Reading a nanobody interface with ferrous iron transport protein A

The starting design was a 120-residue nanobody (VHH), modelled with all three of its binding loops against a mostly β-strand surface of ferrous iron transport protein A from Flavobacteriales. All structures and binding outcomes here were computed rather than measured. Numbering runs sequentially along each chain, not by an antibody scheme.

Target sequence: MTTLLDLEIEKKAIILEVLPSPLSAKMAEMGIIEGEELSLTFKAPFGDPIAIEMNGSLLSLRKNEASLVKIQLI

Starting design: QVQLQESGGGLVQPGGSLRLSCTASESLLNVVIMGWYRQISGKERELVARIRIGSGRTDYSDSVKGRFTITRDNTKNTVYLQMNSLKRGDTAVYYCNAILLLPDGLDDIWGQGTQVTVSS

Predicted starting complex, target first:
Amino acid sequence: MTTLLDLEIEKKAIILEVLPSPLSAKMAEMGIIEGEELSLTFKAPFGDPIAIEMNGSLLSLRKNEASLVKIQLI
Amino acid sequence: QVQLQESGGGLVQPGGSLRLSCTASESLLNVVIMGWYRQISGKERELVARIRIGSGRTDYSDSVKGRFTITRDNTKNTVYLQMNSLKRGDTAVYYCNAILLLPDGLDDIWGQGTQVTVSS
């Protein structure tokens, strides 16, 4: 299944699911929830961390956070 | 530590042009976005233009669309703001901004600002 780790720079996706984890509350507080649209703005060397744009805001995620976000390309 | 140095401000008549430059003191390897903000006297600092370093995609405020252009010179760690058809309402201090992606999150850095005055 495709996760946020698979997203290419400037591609858009919709969040299908955020997998359950101890990070779920942090992810929800950042607005990373099912149905939201995002795009990938920047990827550091080795893919960690990354910067995404969501609802006009720039957010950073670590690789272990991004791996929890299931997406569908749009 | 990355520092930003702006230049190119000054006094210009309505309808005139200016080109602002912003040079980073170090490589732009972890810079996600660079841009220009302005502070019109008595108002909050507002976005003018920004460019995403990874893709080159740009955003402009509605008040400057079609008149201002942000560009990047990858070889010189520099971004430019070409300001055409200047209006009295463009009078402001213009600030360069860069957003860095660090292991622990995003960080903003700011230049000291350069004055642009549009007056006849």
């Amino acid at each position: 299944m495709t996760t946020l780790l698979d997203l290419e720079i400037e591609k858009k996706a919709i969040i299908l699911e955020v997998l359950p984890s101890p990070l779920s509350a942090k992810m929800a507080e950042m607005g990373i929830i099912e149905g939201e649209e995002l795009s990938l703005t920047f990827k550091a060397p080795f893919g960690d961390p990354i910067a995404i744009e969501m609802n006009g805001s720039l957010l950073s995620l670590r690789k272990n956070e991004a791996s929890l976000v299931k997406i569908q390309l749009i | 530590q990355v520092q930003l140095q702006e230049s190119g401000g000054g006094l210009v008549q309505p309808g005139g042009s200016l080109r602002l430059s912003c040079t980073a003191s170090e490589s732009l390897l972890n810079v996600v976005i660079m841009g220009w903000y302005r502070q019109i006297s008595g108002k909050e600092r507002e976005l003018v233009a920004r460019i995403r370093i990874g893709s080159g995609r740009t955003d402009y405020s509605d008040s400057v669309k079609g008149r201002f252009t942000i560009t990047r010179d990858n070889t010189k760690n520099t971004v430019y703001l070409q300001m055409n058809s200047l209006k009295r309402g463009d009078t402001a201090v213009y600030y360069c901004n860069a957003i860095l992606l660090l292991p622990d999150g995003l960080d903003d850095i700011w230049g000291q600002g350069t004055q642009v005055t549009v007056s006849s």

In CDR1, Val32 rested on the target's Thr41, Phe42, Ala51 and Leu58, and Ile33 also met that leucine. CDR2 faced acidic residues: Arg50, Arg52 and Arg57 formed salt bridges with the target's Glu53, while Arg57 and Ser55 engaged its Glu10. In CDR3, Leu101 lay against the target's Phe42, Pro49 and Ile50, Ile99 against its Leu58, and Leu106 along its Leu58, Leu59 and Ser60. The backbone of Pro103 hydrogen-bonded to the target's Arg62.

This design was the first baseline, the best so far against which a trial was judged. Every replacement was made in the binder.

Trial 1. Serine 55 to asparagine was combined with leucine 101 to glutamine, and the predicted interaction with the target suffered badly. No reliable placement of the variant emerged. Ser55 had hydrogen-bonded to the target's Glu10, and Leu101 had covered its Phe42, Pro49 and Ile50. A polar amide probably suited that greasy patch poorly, although either replacement could have been responsible.

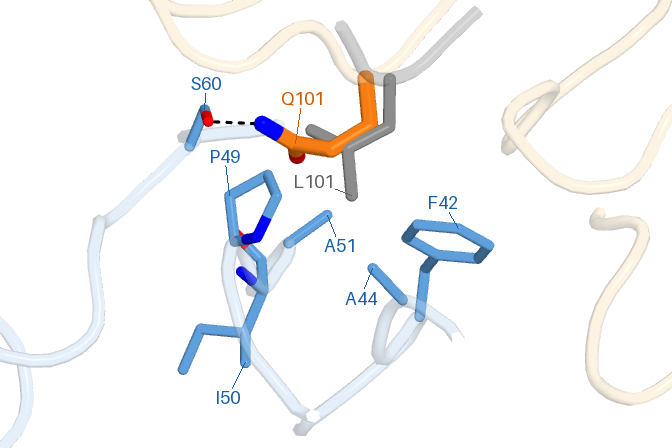
Leucine 101 to glutamine near the target's Phe42, Pro49 and Ile50, with the old side chain gray, the new one orange and target residues blue. Each close-up shows one of several predicted models, with close polar atoms joined by dashes; the discussion ignores those that don't recur across predictions.

Trial 2. In silico, glycine 105 to valine with leucine 106 to lysine lowered affinity sharply. Gly105 had only grazed the target's Ser60, whereas Leu106 had lain along its Leu58, Leu59 and Ser60. The variant had no dependable pose. Lysine may have brought charge to a largely nonpolar contact, and valine may have restricted a loop that needed glycine's flexibility.

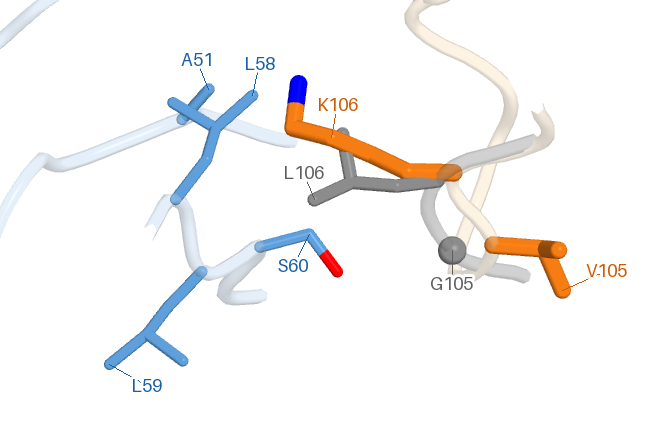
Leucine 106 to lysine and glycine 105 to valine, laid onto the earlier design's pose beside the target's Leu58, Leu59 and Ser60.

Trial 3. With isoleucine 33 to leucine and proline 103 to arginine, modelled engagement of the target waned. Leu33 did not keep isoleucine's contact with the target's Leu58. Arg103 reached the target's Arg62, but the backbone hydrogen bond gave way to a close approach of positive charges. Both repulsion and lost packing were plausible costs.

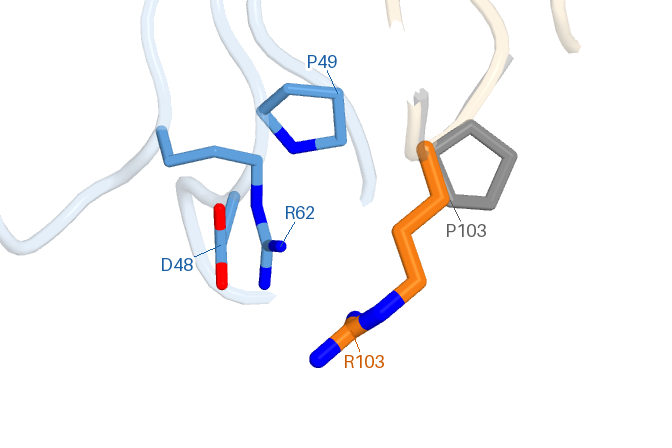
Proline 103 to arginine beside the target's Asp48, Pro49 and Arg62.

Trial 4. The variant carrying asparagine 30 to leucine and arginine 50 to lysine was predicted to bind about as well as the baseline. Position 30 brushed the target's Phe42 before and after. Lys50 kept the positive charge but lost the salt bridge to the target's Glu53, suggesting that this particular bridge was dispensable. The starting design remained the baseline.

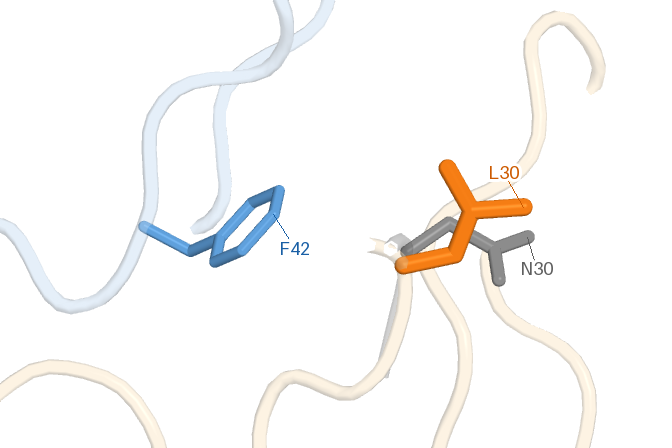
Asparagine 30 to leucine near the target's Phe42.

Trial 5. Following valine 32 to aspartate, serine 55 to phenylalanine and leucine 106 to phenylalanine, computed affinity decreased steeply. The variant could not be placed with confidence. Val32 had nestled among the target's Thr41, Phe42, Ala51 and Leu58, where a carboxylate would be costly to strip of water. That made aspartate a natural suspect, but the new rings also altered contacts with the target's Glu10 and its Leu58 strand.

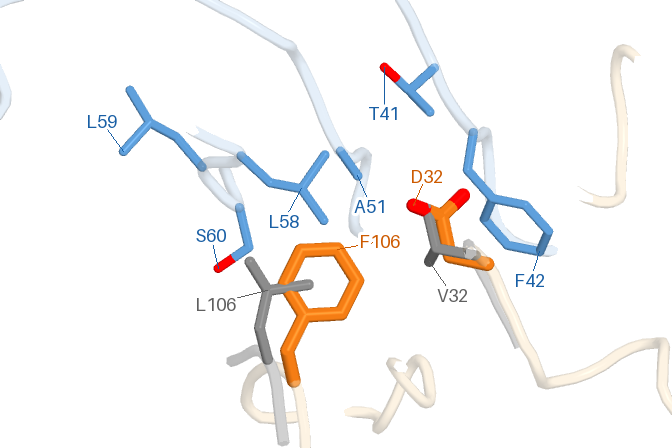
Leucine 106 to phenylalanine and valine 32 to aspartate, laid onto the earlier design's pose near the target's Thr41, Phe42, Ala51 and Leu58.

Trial 6. Arginine 52 to tyrosine came with leucine 102 to valine, and the modelled interaction suffered. Tyr52 still leaned on the target's Thr41 and Glu53, but offered the glutamate a hydrogen bond in place of a salt bridge. Position 102 stayed marginal to the target's Pro49. Losing the charge pair probably outweighed a new contact between Asn30 and the target's Phe42.

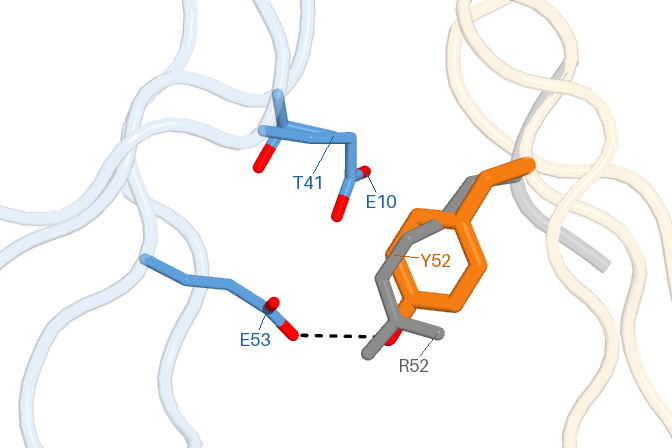
Arginine 52 to tyrosine beside the target's Glu10, Thr41 and Glu53.

Trial 7. In silico, serine 55 to tyrosine with proline 103 to isoleucine raised affinity. Tyr55 gave up serine's hydrogen bond but spread across the target's Ile9, Glu10 and Thr41. Ile103 traded the backbone hydrogen bond for uncharged packing against the target's Arg62. Broader surface contact apparently repaid both losses, along with that of the bridge from Arg57 to the target's Glu53. Both replacements entered the baseline, with their separate contributions unknown.

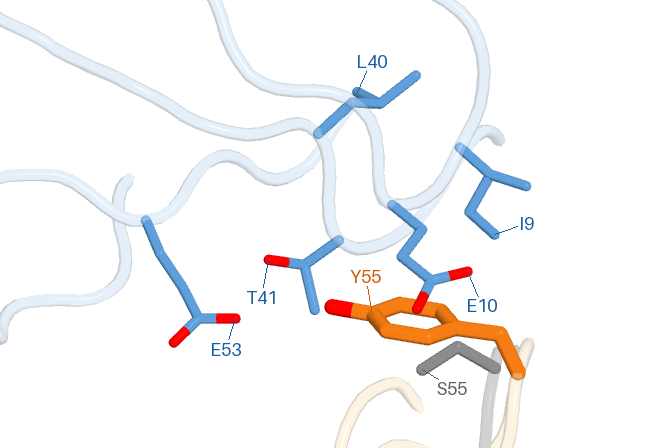
Serine 55 to tyrosine beside the target's Ile9, Glu10 and Thr41.

Trial 8. With leucine 29 to tryptophan and tyrosine 55 to aspartate, predicted engagement fell away sharply, leaving no trustworthy pose. Aspartate removed the ring that had covered the target's Ile9, Glu10 and Thr41, and would probably have repelled the glutamate. Leu29 had only skimmed the target's Phe42, though a bulky tryptophan could also have disturbed the loop.

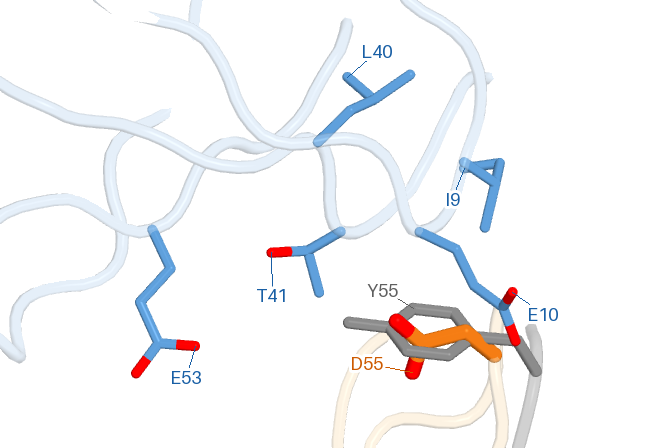
Tyrosine 55 to aspartate near the target's Ile9, Glu10, Thr41 and Glu53.

Trial 9. The variant with asparagine 30 to isoleucine, arginine 52 to leucine and leucine 101 to isoleucine was predicted to be a far weaker binder. Its placement was uncertain. Asn30 had been peripheral, but leucine could not reproduce the salt bridge from Arg52 to the target's Glu53. Isoleucine, branching closer to the backbone than leucine, may also have fitted differently against the target's Phe42, Pro49 and Ile50.

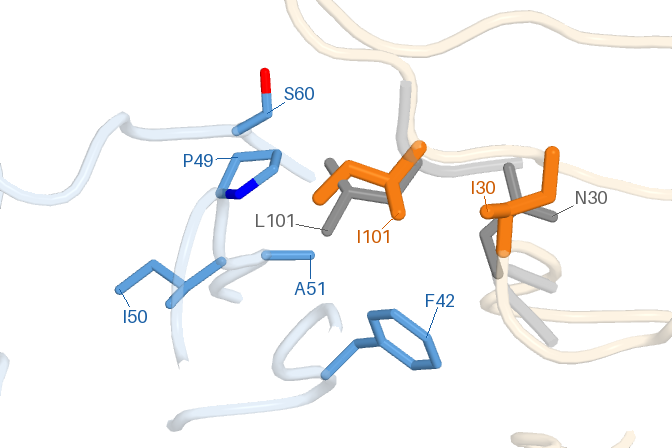
Leucine 101 to isoleucine and asparagine 30 to isoleucine near the target's Phe42, Pro49 and Ile50.

Trial 10. After arginine 50 to leucine and leucine 106 to isoleucine, computed affinity dropped far below the baseline's. Leu50 lost the bridge to the target's Glu53 and, unlike the lysine of trial 4, also removed the charge. Ile106 kept the target's Leu58 and Ser60 but missed its Leu59. Ile99 slipped off the target's Leu58, while Leu101 gained its Ala51 and Ser60. Either the lost charge or the rearranged CDR3 packing could have mattered.

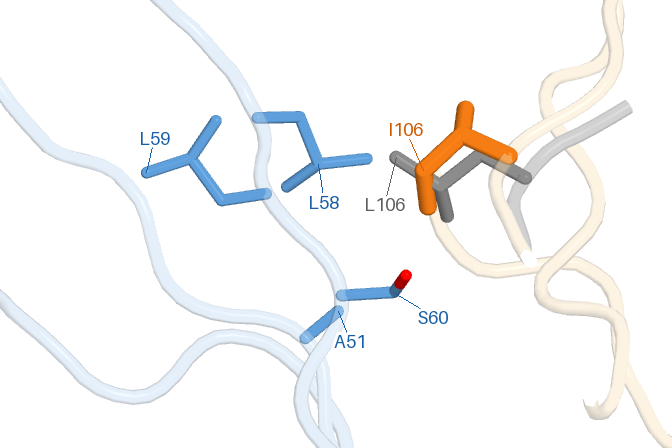
Leucine 106 to isoleucine beside the target's Leu58, Leu59 and Ser60.

Trial 11. Leucine 29 to valine, asparagine 30 to valine and leucine 102 to tyrosine were made together, and the predicted interaction suffered greatly. Val30 settled against the target's Phe42 as Val29 drew away, and Tyr102 remained at the fringe of its Pro49. Elsewhere, Val32 lost the target's Ala51 and Leu58, and Leu101 lost its Ile50. A gain at the rim seemed to have come at the expense of the center.

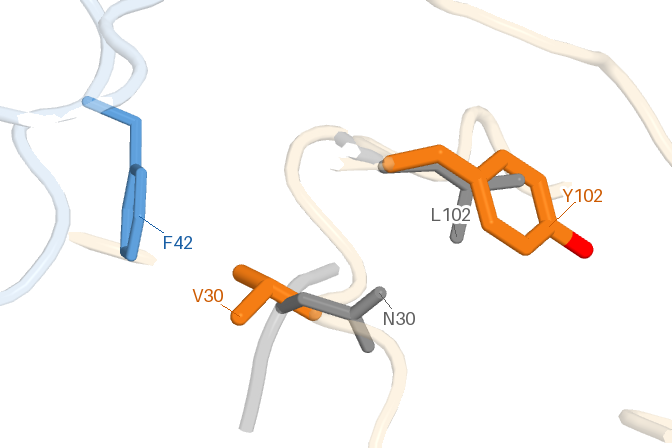
Asparagine 30 to valine and leucine 102 to tyrosine, with the target's Phe42.

Trial 12. In silico, arginine 52 to phenylalanine with tyrosine 55 to tryptophan lowered affinity substantially. Phe52 retained the target's Thr41 but not its Glu53, and Trp55 no longer reached its Ile9. Although Arg57 regained its bridge to the target's Glu53, Val32 lost the target's Thr41, and Ile33 and Ile99 lost its Leu58. The new rings may have shifted how the whole binder sat.

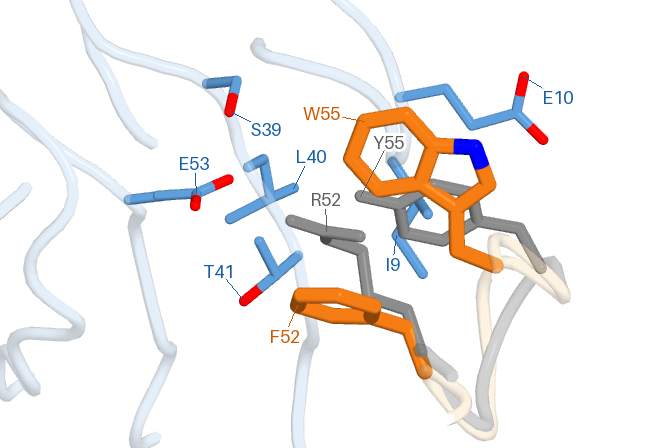
Tyrosine 55 to tryptophan and arginine 52 to phenylalanine near the target's Ile9, Glu10, Thr41 and Glu53.

Trial 13. With arginine 50 to glycine and tyrosine 55 to phenylalanine, modelled engagement weakened greatly. Gly50 had no side chain to offer the target's Glu53, though Arg57 again bridged to it. Phe55, lacking tyrosine's hydroxyl, kept the target's Ile9 and Glu10 but lost its Thr41. The result echoed trial 10, where position 50 also became neutral, but again a second replacement clouded the inference.

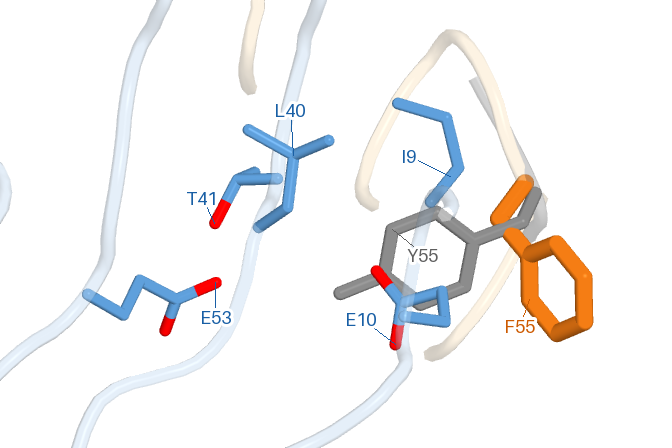
Tyrosine 55 to phenylalanine beside the target's Ile9, Glu10 and Thr41.

Trial 14. The variant carrying leucine 29 to isoleucine, asparagine 30 to histidine and glycine 54 to serine was predicted to be a stronger binder than the baseline. Positions 29 and 30 still just brushed the target's Phe42. Ser54 lightly approached the target's Ile9, Thr41 and Phe42, where glycine had made no consistent contact, and Leu101 gained its Ala51. These small shifts suggested a snugger fit without singling out a cause. All three replacements were carried forward.

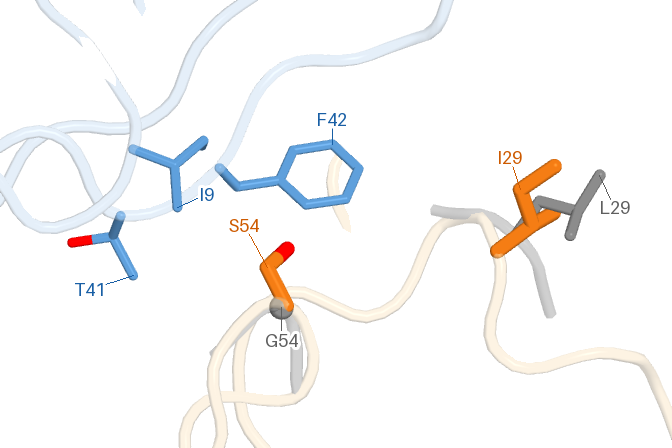
Glycine 54 to serine and leucine 29 to isoleucine near the target's Ile9, Thr41 and Phe42.

Trial 15. Following leucine 102 to tyrosine and aspartate 107 to threonine, predicted affinity increased. The contacts did not explain why: position 102 still only grazed the target's Pro49, and position 107 had no lasting contact before or after. Tyr102 had also appeared in trial 11, a reminder that a combination's outcome need not apply to each member. Both replacements joined the baseline.

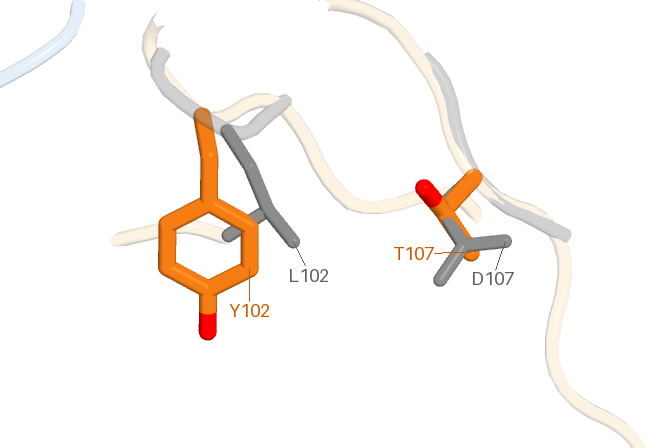
Leucine 102 to tyrosine and aspartate 107 to threonine, with no target residue close enough to be drawn.

Trial 16. Serine 54 to glycine and tyrosine 55 to serine restored the starting residues, and the computed interaction suffered. Ser55 recovered its hydrogen bond to the target's Glu10 but left its Ile9 and Thr41 uncovered, while Gly54 lost contact. Val32 also lost the target's Thr41, and Arg57 took over from Arg50 in bridging to its Glu53. Broad coverage here again seemed worth more than the hydrogen bond.

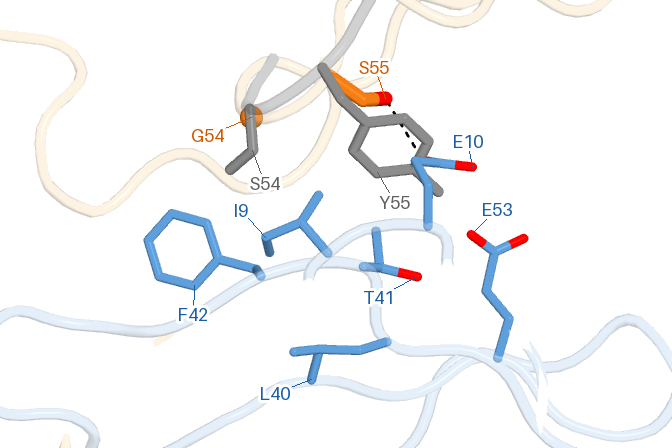
Tyrosine 55 to serine and serine 54 to glycine near the target's Ile9, Glu10, Thr41 and Phe42.

Trial 17. In silico, histidine 30 to tryptophan with isoleucine 99 to tyrosine reduced affinity. In this baseline, His30 and Ile29 rested on the target's Pro45. Trp30 extended its reach to the target's Phe42, Ala44 and Pro49, Tyr99 kept its Leu58, and Ile33 gained its Thr41. However, Ile29 lost the target's Pro45, and Leu101 lost its Ile50 and Ala51. As in trial 11, added rim contact apparently failed to repay lost central packing.

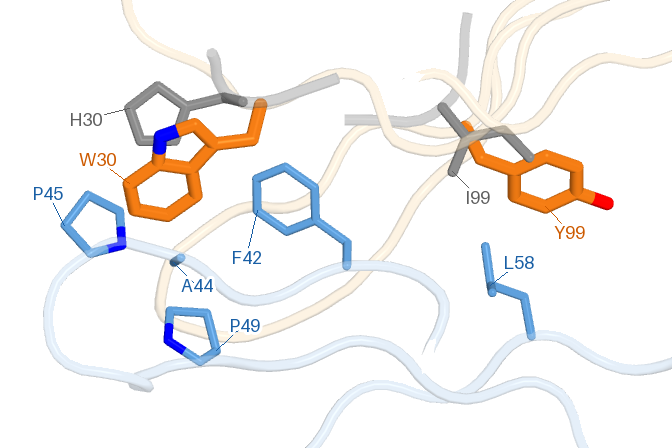
Histidine 30 to tryptophan and isoleucine 99 to tyrosine near the target's Phe42, Ala44, Pro45, Pro49 and Leu58.

Trial 18. With isoleucine 29 to leucine, serine 54 to threonine and arginine 57 to glycine, predicted engagement persisted roughly unchanged. Leu29 left the target's Pro45 and merely skimmed its Phe42, and Gly57 gave up the salt bridge to its Glu10. Thr54 made firmer contact with the target's Ile9. Either that gain offset the losses, or none of these contacts mattered much. The baseline was kept.

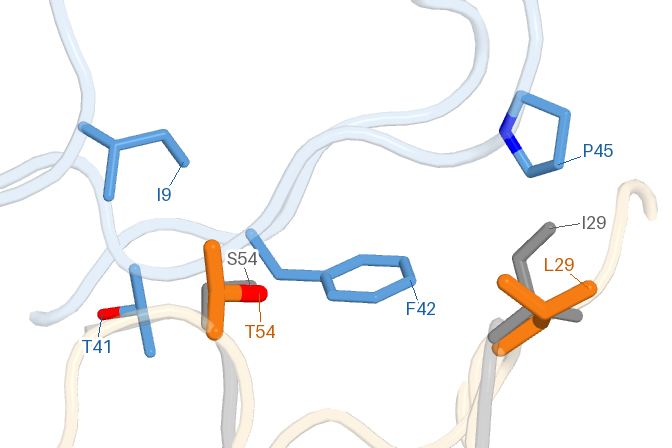
Serine 54 to threonine and isoleucine 29 to leucine near the target's Ile9, Thr41, Phe42 and Pro45.

The best design overall was the one from trial 15, carrying Ile29, His30, Ser54, Tyr55, Tyr102, Ile103 and Thr107. Its interface was modelled with confidence, and it was predicted to bind far better than the starting design.

Final design: QVQLQESGGGLVQPGGSLRLSCTASESLIHVVIMGWYRQISGKERELVARIRISYGRTDYSDSVKGRFTITRDNTKNTVYLQMNSLKRGDTAVYYCNAILLYIDGLTDIWGQGTQVTVSS

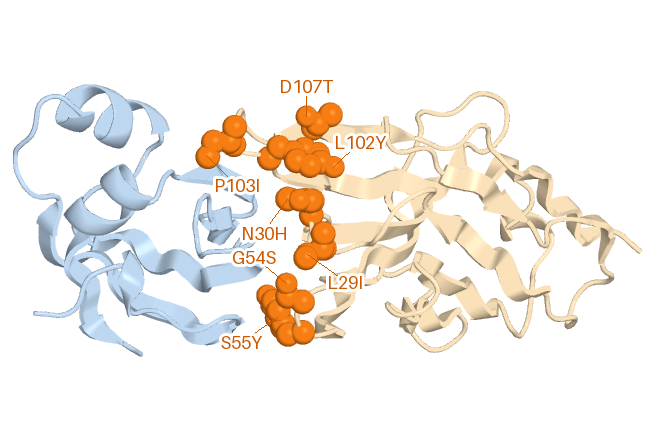
The whole final complex, with the target pale blue, the binder pale orange and side chains that differ from the start as orange spheres.

Because replacements always came in groups, the preferences at single positions remained inferences. The predictions favored an aliphatic center: Val32, Ile99, Leu101 and Leu106, together covering the target's surface around Phe42, Pro49, Ile50, Ala51 and Leu58. Beside it, they favored positive charge facing the target's Glu53, with arginine at 52 and arginine or lysine at 50, while Arg57 appeared more expendable. At the edges, they favored Tyr55 across the target's Ile9, Glu10 and Thr41, a small hydroxyl-bearing residue at 54, and uncharged Ile103 against its Arg62.

The predictions argued against polar or charged side chains in the center, and even against swaps between leucine and isoleucine there. They also disfavored neutral residues at 50 and 52, like charges facing the target's Glu10 or Arg62, and extra contact at the CDR1 rim when it came with loosened packing at Val32 or Leu101.